# Fitting a helical minibinder to a phage protein

The target, a phage protein from Desulfobacteraceae, presents a chemically mixed site. Its β-strands expose backbone and nonpolar side chains, while the neighboring loops combine prolines and aromatic rings with acidic groups. A binder has to cover the nonpolar surface without stranding polar groups that would otherwise pair with water.

Target sequence: MTTSLQLIEQIRTALANDTAVTAWCVEHFGKPHTVFIDVDERHPPDPSTDYPAIVVTGLSQVRGDSHRDLAWELEIGVGVVNEEIVESGNTKTMTGFCQAETLRELAENAIYRAGIGSVTTRAESGSASFFPLFISGSVIPITQLKSTRRAMPV

Starting binder, 75 residues in three helices: SKHEEKIKELKKELNKLSREIREEKDKEKREKLQEKFKKVMKEFIYWLKNFFGNRLQAKLEIPAVLALYAFLEGL

Modelled complex:
Amino acid sequence: MTTSLQLIEQIRTALANDTAVTAWCVEHFGKPHTVFIDVDERHPPDPSTDYPAIVVTGLSQVRGDSHRDLAWELEIGVGVVNEEIVESGNTKTMTGFCQAETLRELAENAIYRAGIGSVTTRAESGSASFFPLFISGSVIPITQLKSTRRAMPV
Amino acid sequence: SKHEEKIKELKKELNKLSREIREEKDKEKREKLQEKFKKVMKEFIYWLKNFFGNRLQAKLEIPAVLALYAFLEGL
């Protein structure tokens, strides 16, 4: 029987072991990412050791009247530290903003590849920037059908 | 809303203090700025938690500001 705890473990495993996420983080930061199952303000991720970071900040089961669906909302965040500012003409680009957006997409794709259910691309997203800290995050709806067409008794 | 305006004001102050800390060369003055940052940060987190605690934005902002504080302490 799949529980919310089992689902959290599937999500943790998908994020921690995804080779595209790891390869990108090693390429751009010289180290793999660190995955957190929630964070506490008294024990925050350490910018010097734990970034790039991916954080599972929530998993909620949405009660609906749909007789076909078990619905979840997964909340994730990602973070990078980058002091680089690139100036070109009248544009100043904080590289960390772009990297956080890329890491968010990679984390989303790791979840999609896990095959945990029907995952829609209609994710709510947002960002939080406190230079040189760049955070991005998503609310990812995950839908699992309650009924299937598999082997129903005749 | 009044709560959203307060949070925006606190965030502006945090970013101003962050710049001042990063630019301050005198260790004693920098430590005083860091203490002020911590006080404003605690108020910012309090407001986010009490009025917007279940919103994605608050769940991103709280760890972000805590990470910034830790980064500034390492300077």
């Amino acid at each position: 029987m799949t529980t919310s705890l089992q689902l959290i473990e599937q999500i943790r495993t998908a994020l921690a072991n995804d080779t595209a996420v790891t390869a990108w983080c090693v390429e751009h930061f010289g180290k793999p990412h660190t995955v957190f199952i929630d964070v506490d303000e008294r024990h925050p991720p350490d910018p010097s050791t734990d970034y790039p970071a991916i954080v599972v900040t929530g998993l909620s089961q949405v009660r609906g009247d749909s007789h076909r669906d078990l619905a979840w909302e997964l909340e994730i965040g990602v973070g990078v530290v980058n002091e680089e500012i690139v100036e070109s003409g009248n544009t100043k680009t904080m590289t960390g903003f772009c990297q956080a957006e890329t890491l968010r997409e990679l984390a989303e794709n790791a979840i999609y590849r896990a095959g945990i259910g029907s995952v829609t691309t209609r994710a709510e997203s947002g960002s939080a920037s406190f230079f040189p800290l760049f955070i991005s995050g998503s609310v990812i709806p995950i839908t699992q059908l309650k009924s299937t067409r598999r082997a129903m008794p005749v | 809303s009044k709560h959203e305006e307060k949070i925006k004001e606190l965030k502006k102050e945090l970013n101003k203090l962050s710049r001042e800390i990063r630019e301050e060369k005198d260790k004693e003055k920098r430590e005083k700025l860091q203490e002020k940052f911590k006080k404003v940060m605690k108020e910012f987190i309090y407001w986010l938690k009490n009025f917007f605690g279940n919103r994605l934005q608050a769940k991103l902002e709280i760890p972000a500001v805590l990470a910034l504080y830790a980064f500034l302490e390492g300077l």

All structures and binding effects described here come from computation, not experiment. Each trial makes substitutions in the binder and is compared with the parent sequence, the best design up to that point.

## Trial 1

What happens with F44Y + A70K, in helices 2 and 3?

Prediction: The pair is computed to be favorable and is carried forward. Binder Tyr44 rests against target Phe130, as Phe44 did. Where Ala70 touched the target's Pro47, the longer Lys70 also reaches Asp46. Lysine plausibly suits this loop, offering a hydrocarbon stem to the proline and a positive charge near the acid, but neither substitution can be credited separately.

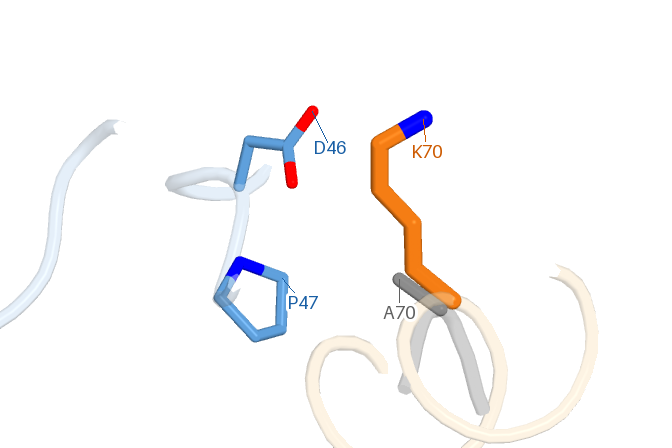
A70K beside target Asp46 and Pro47, with the old side chain in gray, the new one in orange and target residues in blue. Each close-up shows one of several predicted models, with close polar atoms joined by dashes; some don't hold up in repeat predictions, and the text doesn't count them.

## Trial 2

How does F71R, in helix 3, affect binding?

Prediction: Computed binding goes down, and the parent sequence stays. Binder Phe71 lies against target Pro47, Pro132 and Leu133. Arg71 keeps Pro132 and forms a salt bridge with target Glu83, but gives up the proline at 47 and the leucine. The ion pair may not repay the cost of bringing a charge into these largely nonpolar surroundings.

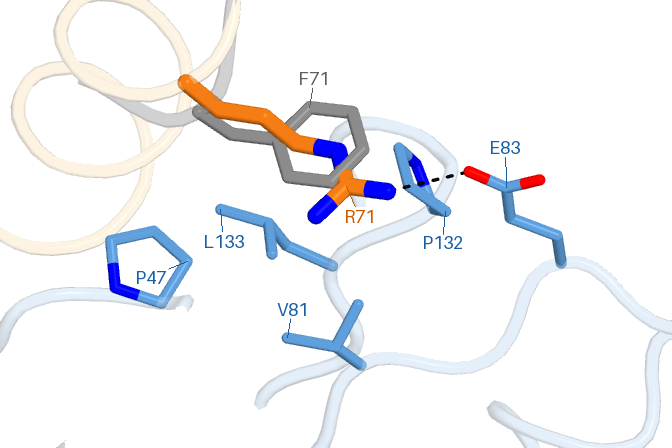
F71R among target Pro47, Val81, Glu83, Pro132 and Leu133.

## Trial 3

What does S18G do in helix 1?

Prediction: The computed effect is neutral, so Ser18 remains. This binder serine only grazes target Phe131, and glycine makes no lasting contact. Glycine tends to destabilize helices, but here there seems to be little interface to lose.

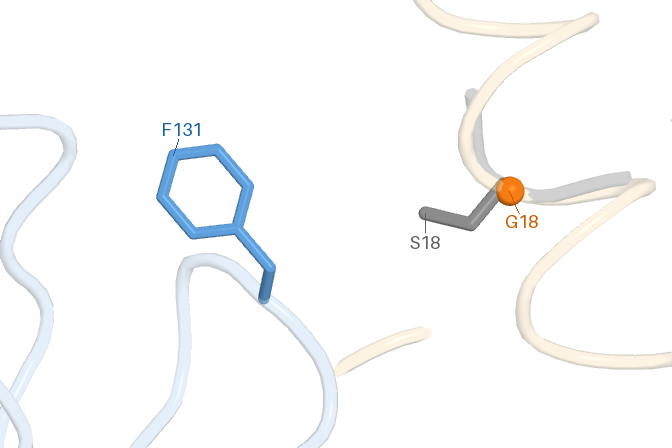
S18G near target Phe131.

## Trial 4

What follows from the charge reversal R22E in helix 1?

Prediction: Computed binding holds about level, and the substitution is not kept. Binder Arg22 leans on target Phe131, whereas Glu22 has no persistent partner. Elsewhere in helix 1, Lys11 gains a hydrogen bond to the backbone of target Ser129, and Asn15 meets target Phe130. These shifts may offset the loss, or the arginine may contribute little.

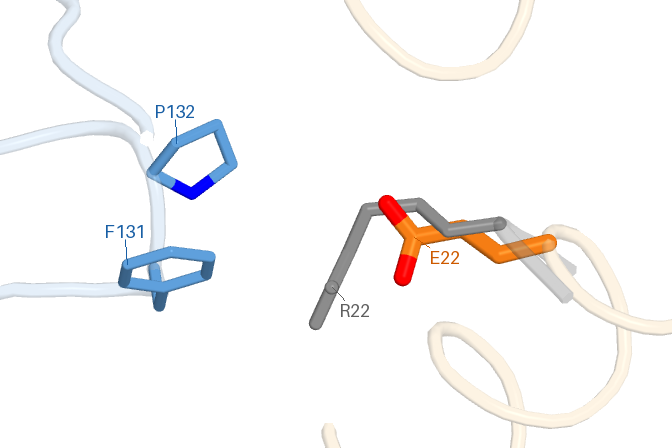
R22E near target Phe131 and Pro132.

## Trial 5

How does K11Q + L66R, in helices 1 and 3, fare?

Prediction: The pair is computed to be strongly unfavorable and is dropped. In the parent sequence, Lys11 lies against target Phe130, and Leu66 against target Glu41 and Pro44. The variant cannot be placed reliably on the target, so its contacts offer no explanation, and either substitution or their combination could be responsible.

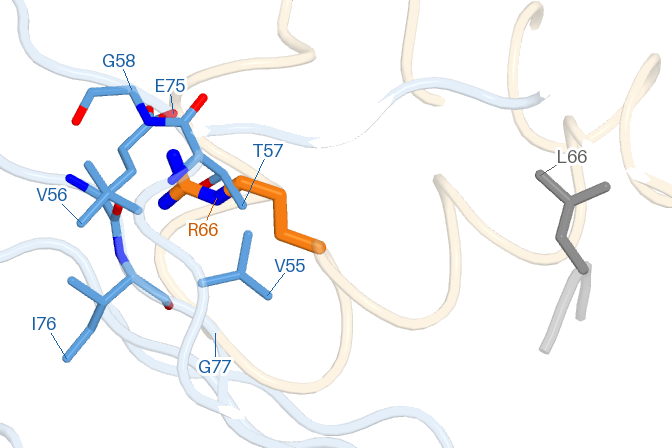
L66R, with the variant overlaid on the parent sequence's pose, shown with target Val55, Val56, Thr57, Gly58, Glu75, Ile76 and Gly77.

## Trial 6

What is the effect of L56H in helix 3?

Prediction: Little changes in computed binding, and Leu56 stays. The binder's leucine spans target Glu124, Ser125, Ser138 and Val139. Histidine retains Val139 and trades the others for Glu75. This patch is fairly polar, which may be why a polar ring serves about as well as a hydrocarbon.

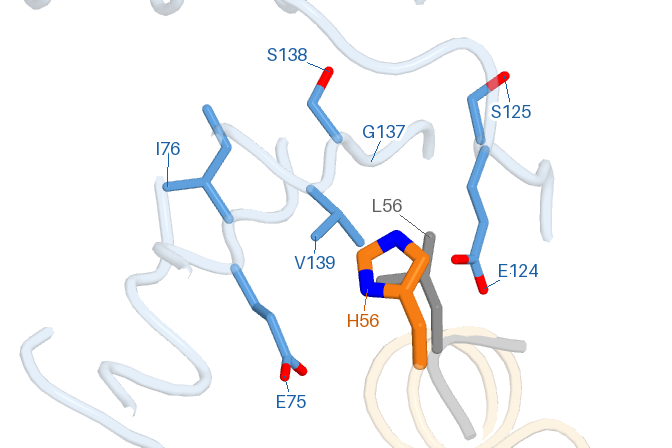
L56H with target Glu75, Glu124, Ser125, Ser138 and Val139.

## Trial 7

What happens when E61D + F71R alters helix 3?

Prediction: These substitutions are predicted to weaken binding greatly and are discarded. Binder Arg71 again pairs with target Glu83 and loses Leu133. The shorter Asp61 touches target Phe130, where Glu61 touched Ala128. Along the same helix, Gln57 loses its hydrogen bond to the backbone of target Ser127, and Leu60 leaves target Gly126.

The drop exceeds that for F71R alone, suggesting that Asp61 adds a penalty in this combination. Aspartate is a poorer helix former than glutamate and might disturb the fit along the strand.

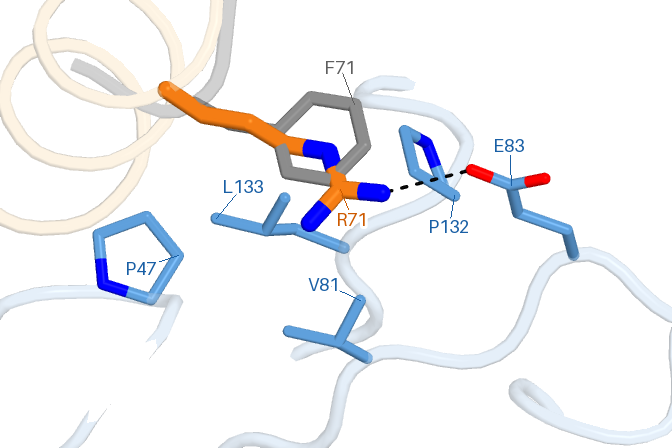
F71R, from the double substitution, with target Pro47, Val81, Glu83, Pro132 and Leu133.

## Trial 8

What does F71Y, which adds a hydroxyl to the ring, do?

Prediction: Computed binding goes up, and Tyr71 joins the parent sequence. Like phenylalanine, the binder's tyrosine contacts target Pro47 and Pro132. It loses Leu133 in this model but hydrogen-bonds to Glu83. Unlike arginine, it engages that acid without bringing a charge, which may suit the boundary between polar and nonpolar surface. Contacts also shift elsewhere, so the hydrogen bond need not be the cause.

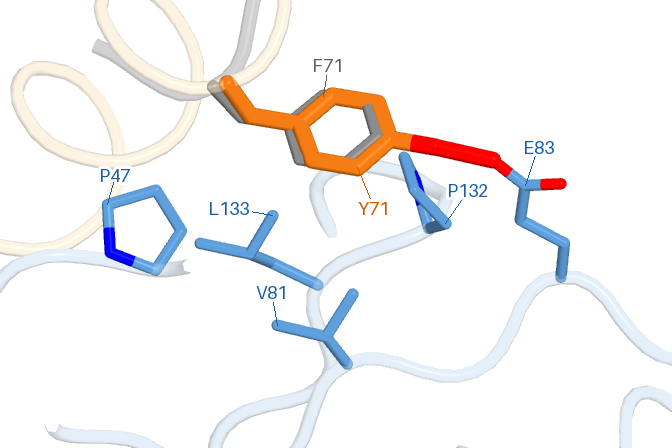
F71Y with target Pro47, Val81, Glu83, Pro132 and Leu133.

## Trial 9

How does the design respond to P63M, within helix 3?

Prediction: The substitution is predicted to strengthen binding and is carried forward. Binder Pro63 touches target Val39. Met63 instead reaches Val55, Gly77, Val78 and Ile135 on the target's strands. Because glycine has no side chain, Gly77 probably leaves a hollow among nonpolar neighbors that a longer hydrophobic residue can fill. Removing proline also restores a backbone NH, which may steady the helix.

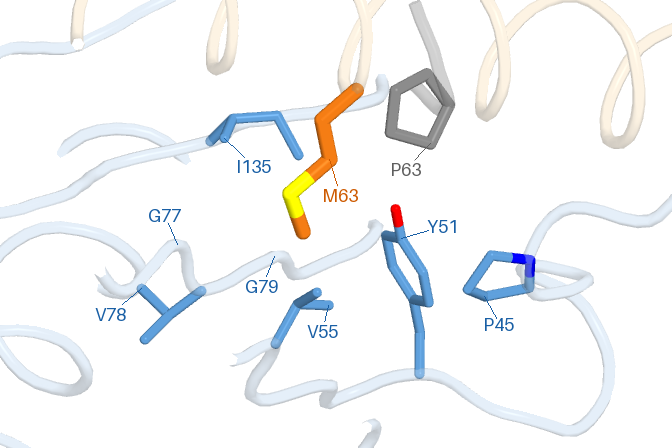
P63M with target Val55, Gly77, Val78, Ile135 and their neighbors.

## Trial 10

What comes of K11R in helix 1?

Prediction: It is computed to be neutral, and Lys11 is retained. Either binder residue lies against target Phe130 and hydrogen-bonds to the backbone of Ser129. Both offer a long stem with a positive, hydrogen-donating tip, so they appear interchangeable here.

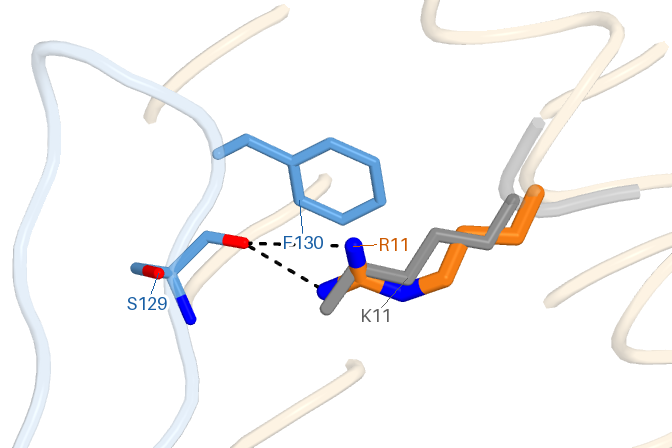
K11R beside target Ser129 and Phe130.

## Trial 11

What does E31K + M63F, in helices 2 and 3, change?

Prediction: Computed binding is essentially unchanged, and neither substitution is adopted. Binder position 31 has no consistent target contact with either charge. Phe63 meets the same target residues as methionine: Val55, Gly77, Val78 and Ile135. The hollow seems to accept a ring as well as a flexible chain, although M63F is not tested alone.

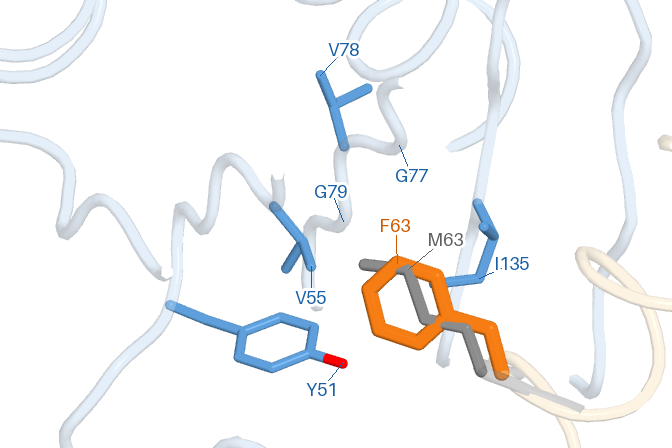
M63F with target Tyr51, Val55, Gly77, Val78, Gly79 and Ile135.

## Trial 12

How does Y71S, which trades the ring for a short polar side chain, fare?

Prediction: Computed binding stays about the same, and Tyr71 remains. In the current parent sequence, tyrosine contacts target Val81, Pro132 and Leu133 and hydrogen-bonds to Glu83. Serine only brushes Pro47 and Leu133. The contacts do not explain why this loss costs so little, but evidently neither the ring nor its hydrogen bond is essential in this background.

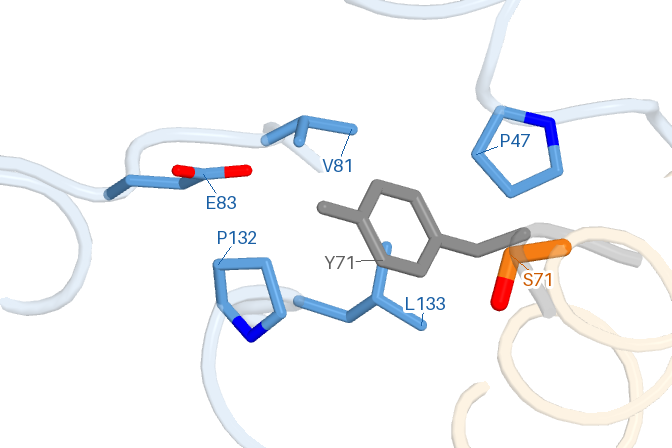
Y71S with target Pro47, Val81, Glu83, Pro132 and Leu133.

## Trial 13

What is the result of A64W in helix 3?

Prediction: Tryptophan is computed to be unfavorable, so Ala64 stays. The binder's alanine nestles against target Ala128, Ser129, Phe130 and Ile135. Trp64 gains a hydrogen bond to the Ser129 backbone but loses Ile135. Meanwhile, binder Lys11 loses its own bond to that backbone, and both it and Leu14 part from Phe130. The bulky ring probably crowds helix 1 out of its usual position.

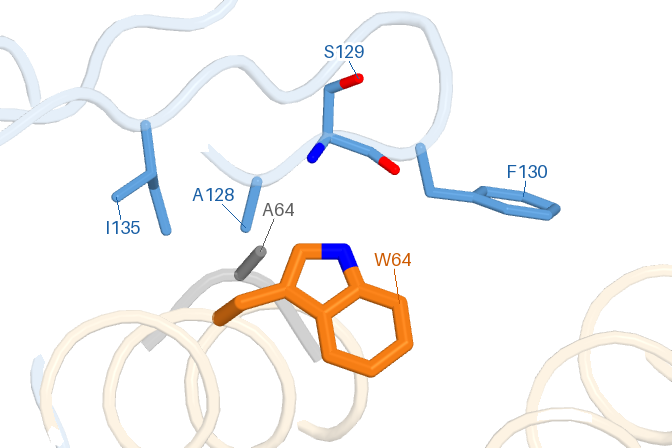
A64W with target Ala128, Ser129, Phe130 and Ile135.

## Trial 14

What does L66K do in helix 3?

Prediction: There is no appreciable change in computed binding, and Leu66 is kept. The binder's leucine touches target Glu41 and Pro44. Lys66 gives up the proline and forms a salt bridge with Glu41, while binder Lys49 loses its bridge to the same acid. One ion pair apparently just replaces another. Positive charge here is therefore unlikely, by itself, to explain trial 5.

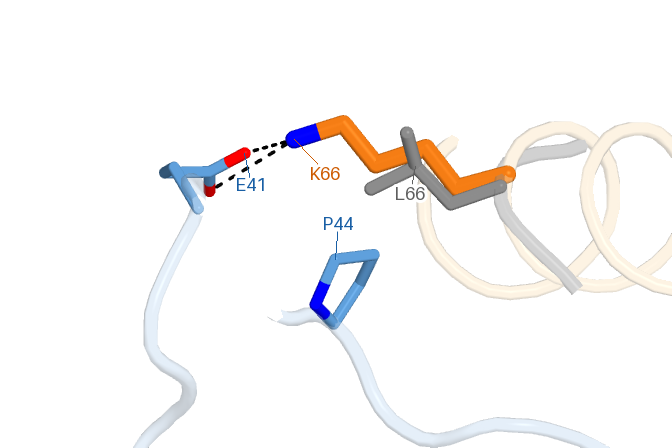
L66K beside target Glu41 and Pro44.

## Trial 15

How does M63W affect the design?

Prediction: The substitution is computed to make little difference, and Met63 stays. Binder Trp63 preserves methionine's contacts, extends to target Gly79 and Tyr51, and hydrogen-bonds to that tyrosine. However, binder Ala64 loses target Ile135, and Ala67 loses Tyr51. The larger ring seems to gain contact at its neighbors' expense.

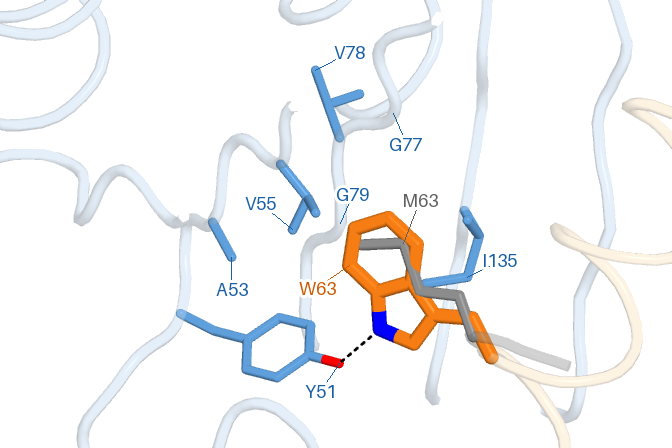
M63W with target Tyr51, Ala53, Val55, Gly77, Val78, Gly79 and Ile135.

## Trial 16

What happens with Y44R + A67V, in helices 2 and 3?

Prediction: The pair is predicted to weaken binding and is set aside. Binder Arg44 only skims target Phe130, which Tyr44 rested against. Val67 adds target Pro47 to alanine's contacts with Tyr51 and Leu133, but binder Met63 moves from target Val55, Gly77 and Val78 toward Val39 and Pro45. Branched valine may prop the helix away from the strands, or the lost aromatic contact may matter. This trial cannot separate the two.

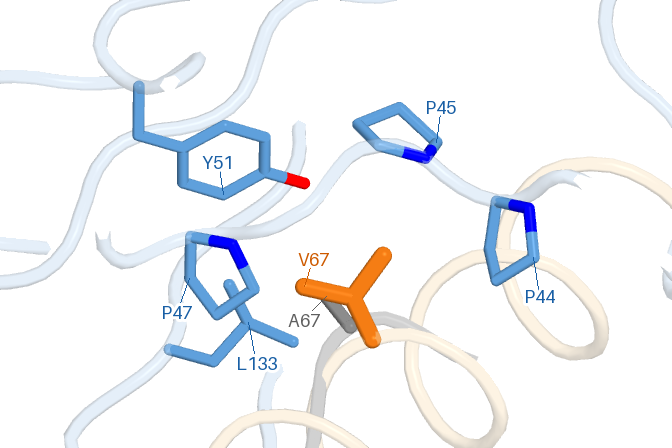
A67V with target Pro44, Pro45, Pro47, Tyr51 and Leu133.

## Trial 17

What is the effect of A67G in helix 3?

Prediction: Computed binding is about even with that of the parent sequence, which is retained. Binder Ala67 contacts target Tyr51 and Leu133, whereas glycine comes only lightly into contact with these and Pro47. The methyl group appears to contribute little.

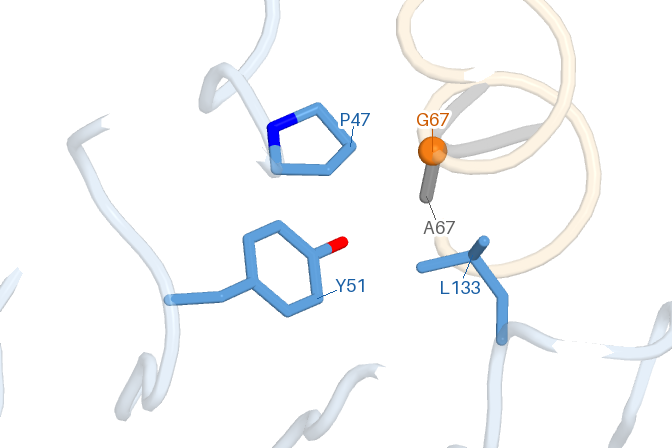
A67G with target Pro47, Tyr51 and Leu133.

## The final design

The best design overall comes from trial 9 and carries F44Y + P63M + A70K + F71Y. It is predicted to bind far better than the starting binder, and its interface is modelled with confidence.

Final sequence: SKHEEKIKELKKELNKLSREIREEKDKEKREKLQEKFKKVMKEYIYWLKNFFGNRLQAKLEIMAVLALYKYLEGL

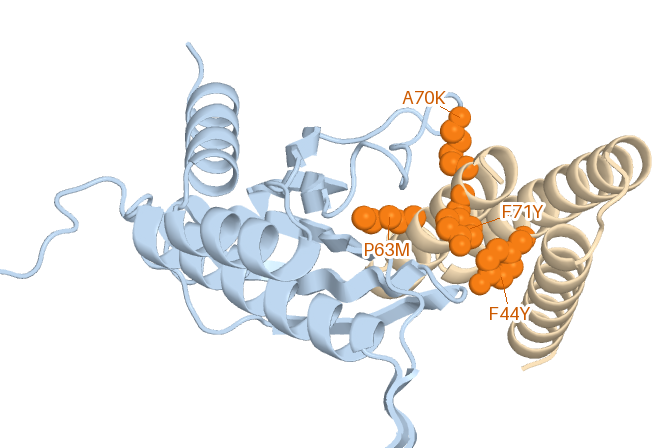
The whole final complex, with the target in pale blue, the binder in pale orange and the side chains that differ from the start as orange spheres.

## What the predictions favor at this site

Binder helix 3 carries most of the modelled interface. The predictions favor a sizable hydrophobic residue over proline at position 63, facing target Val55, Gly77, Val78 and Ile135. Methionine suffices, and aromatic rings bring no further gain. Alanine is preferred to tryptophan at 64. Alanine or glycine serves at 67, while valine there remains suspect.

Binder Lys11, Leu14, Asn15, Tyr44, Val65 and Leu68 gather around target Phe130, and Gln57 and Leu60 follow the strand at target Ser127. Most of these are never varied, so their roles rest on modelled contacts alone. Position 11 accepts lysine or arginine, and positions 18, 22, 56 and 66 tolerate the single substitutions tried.

At the target's acidic loops, the predictions favor an uncharged residue at binder position 71: tyrosine improves on phenylalanine, and serine roughly matches tyrosine. Lys70 is favored together with Tyr44. They argue against arginine at 71, especially with Asp61, and against the pairs K11Q + L66R and Y44R + A67V. Above all, they discourage adding a salt bridge or bulky ring at the cost of the packing already in place.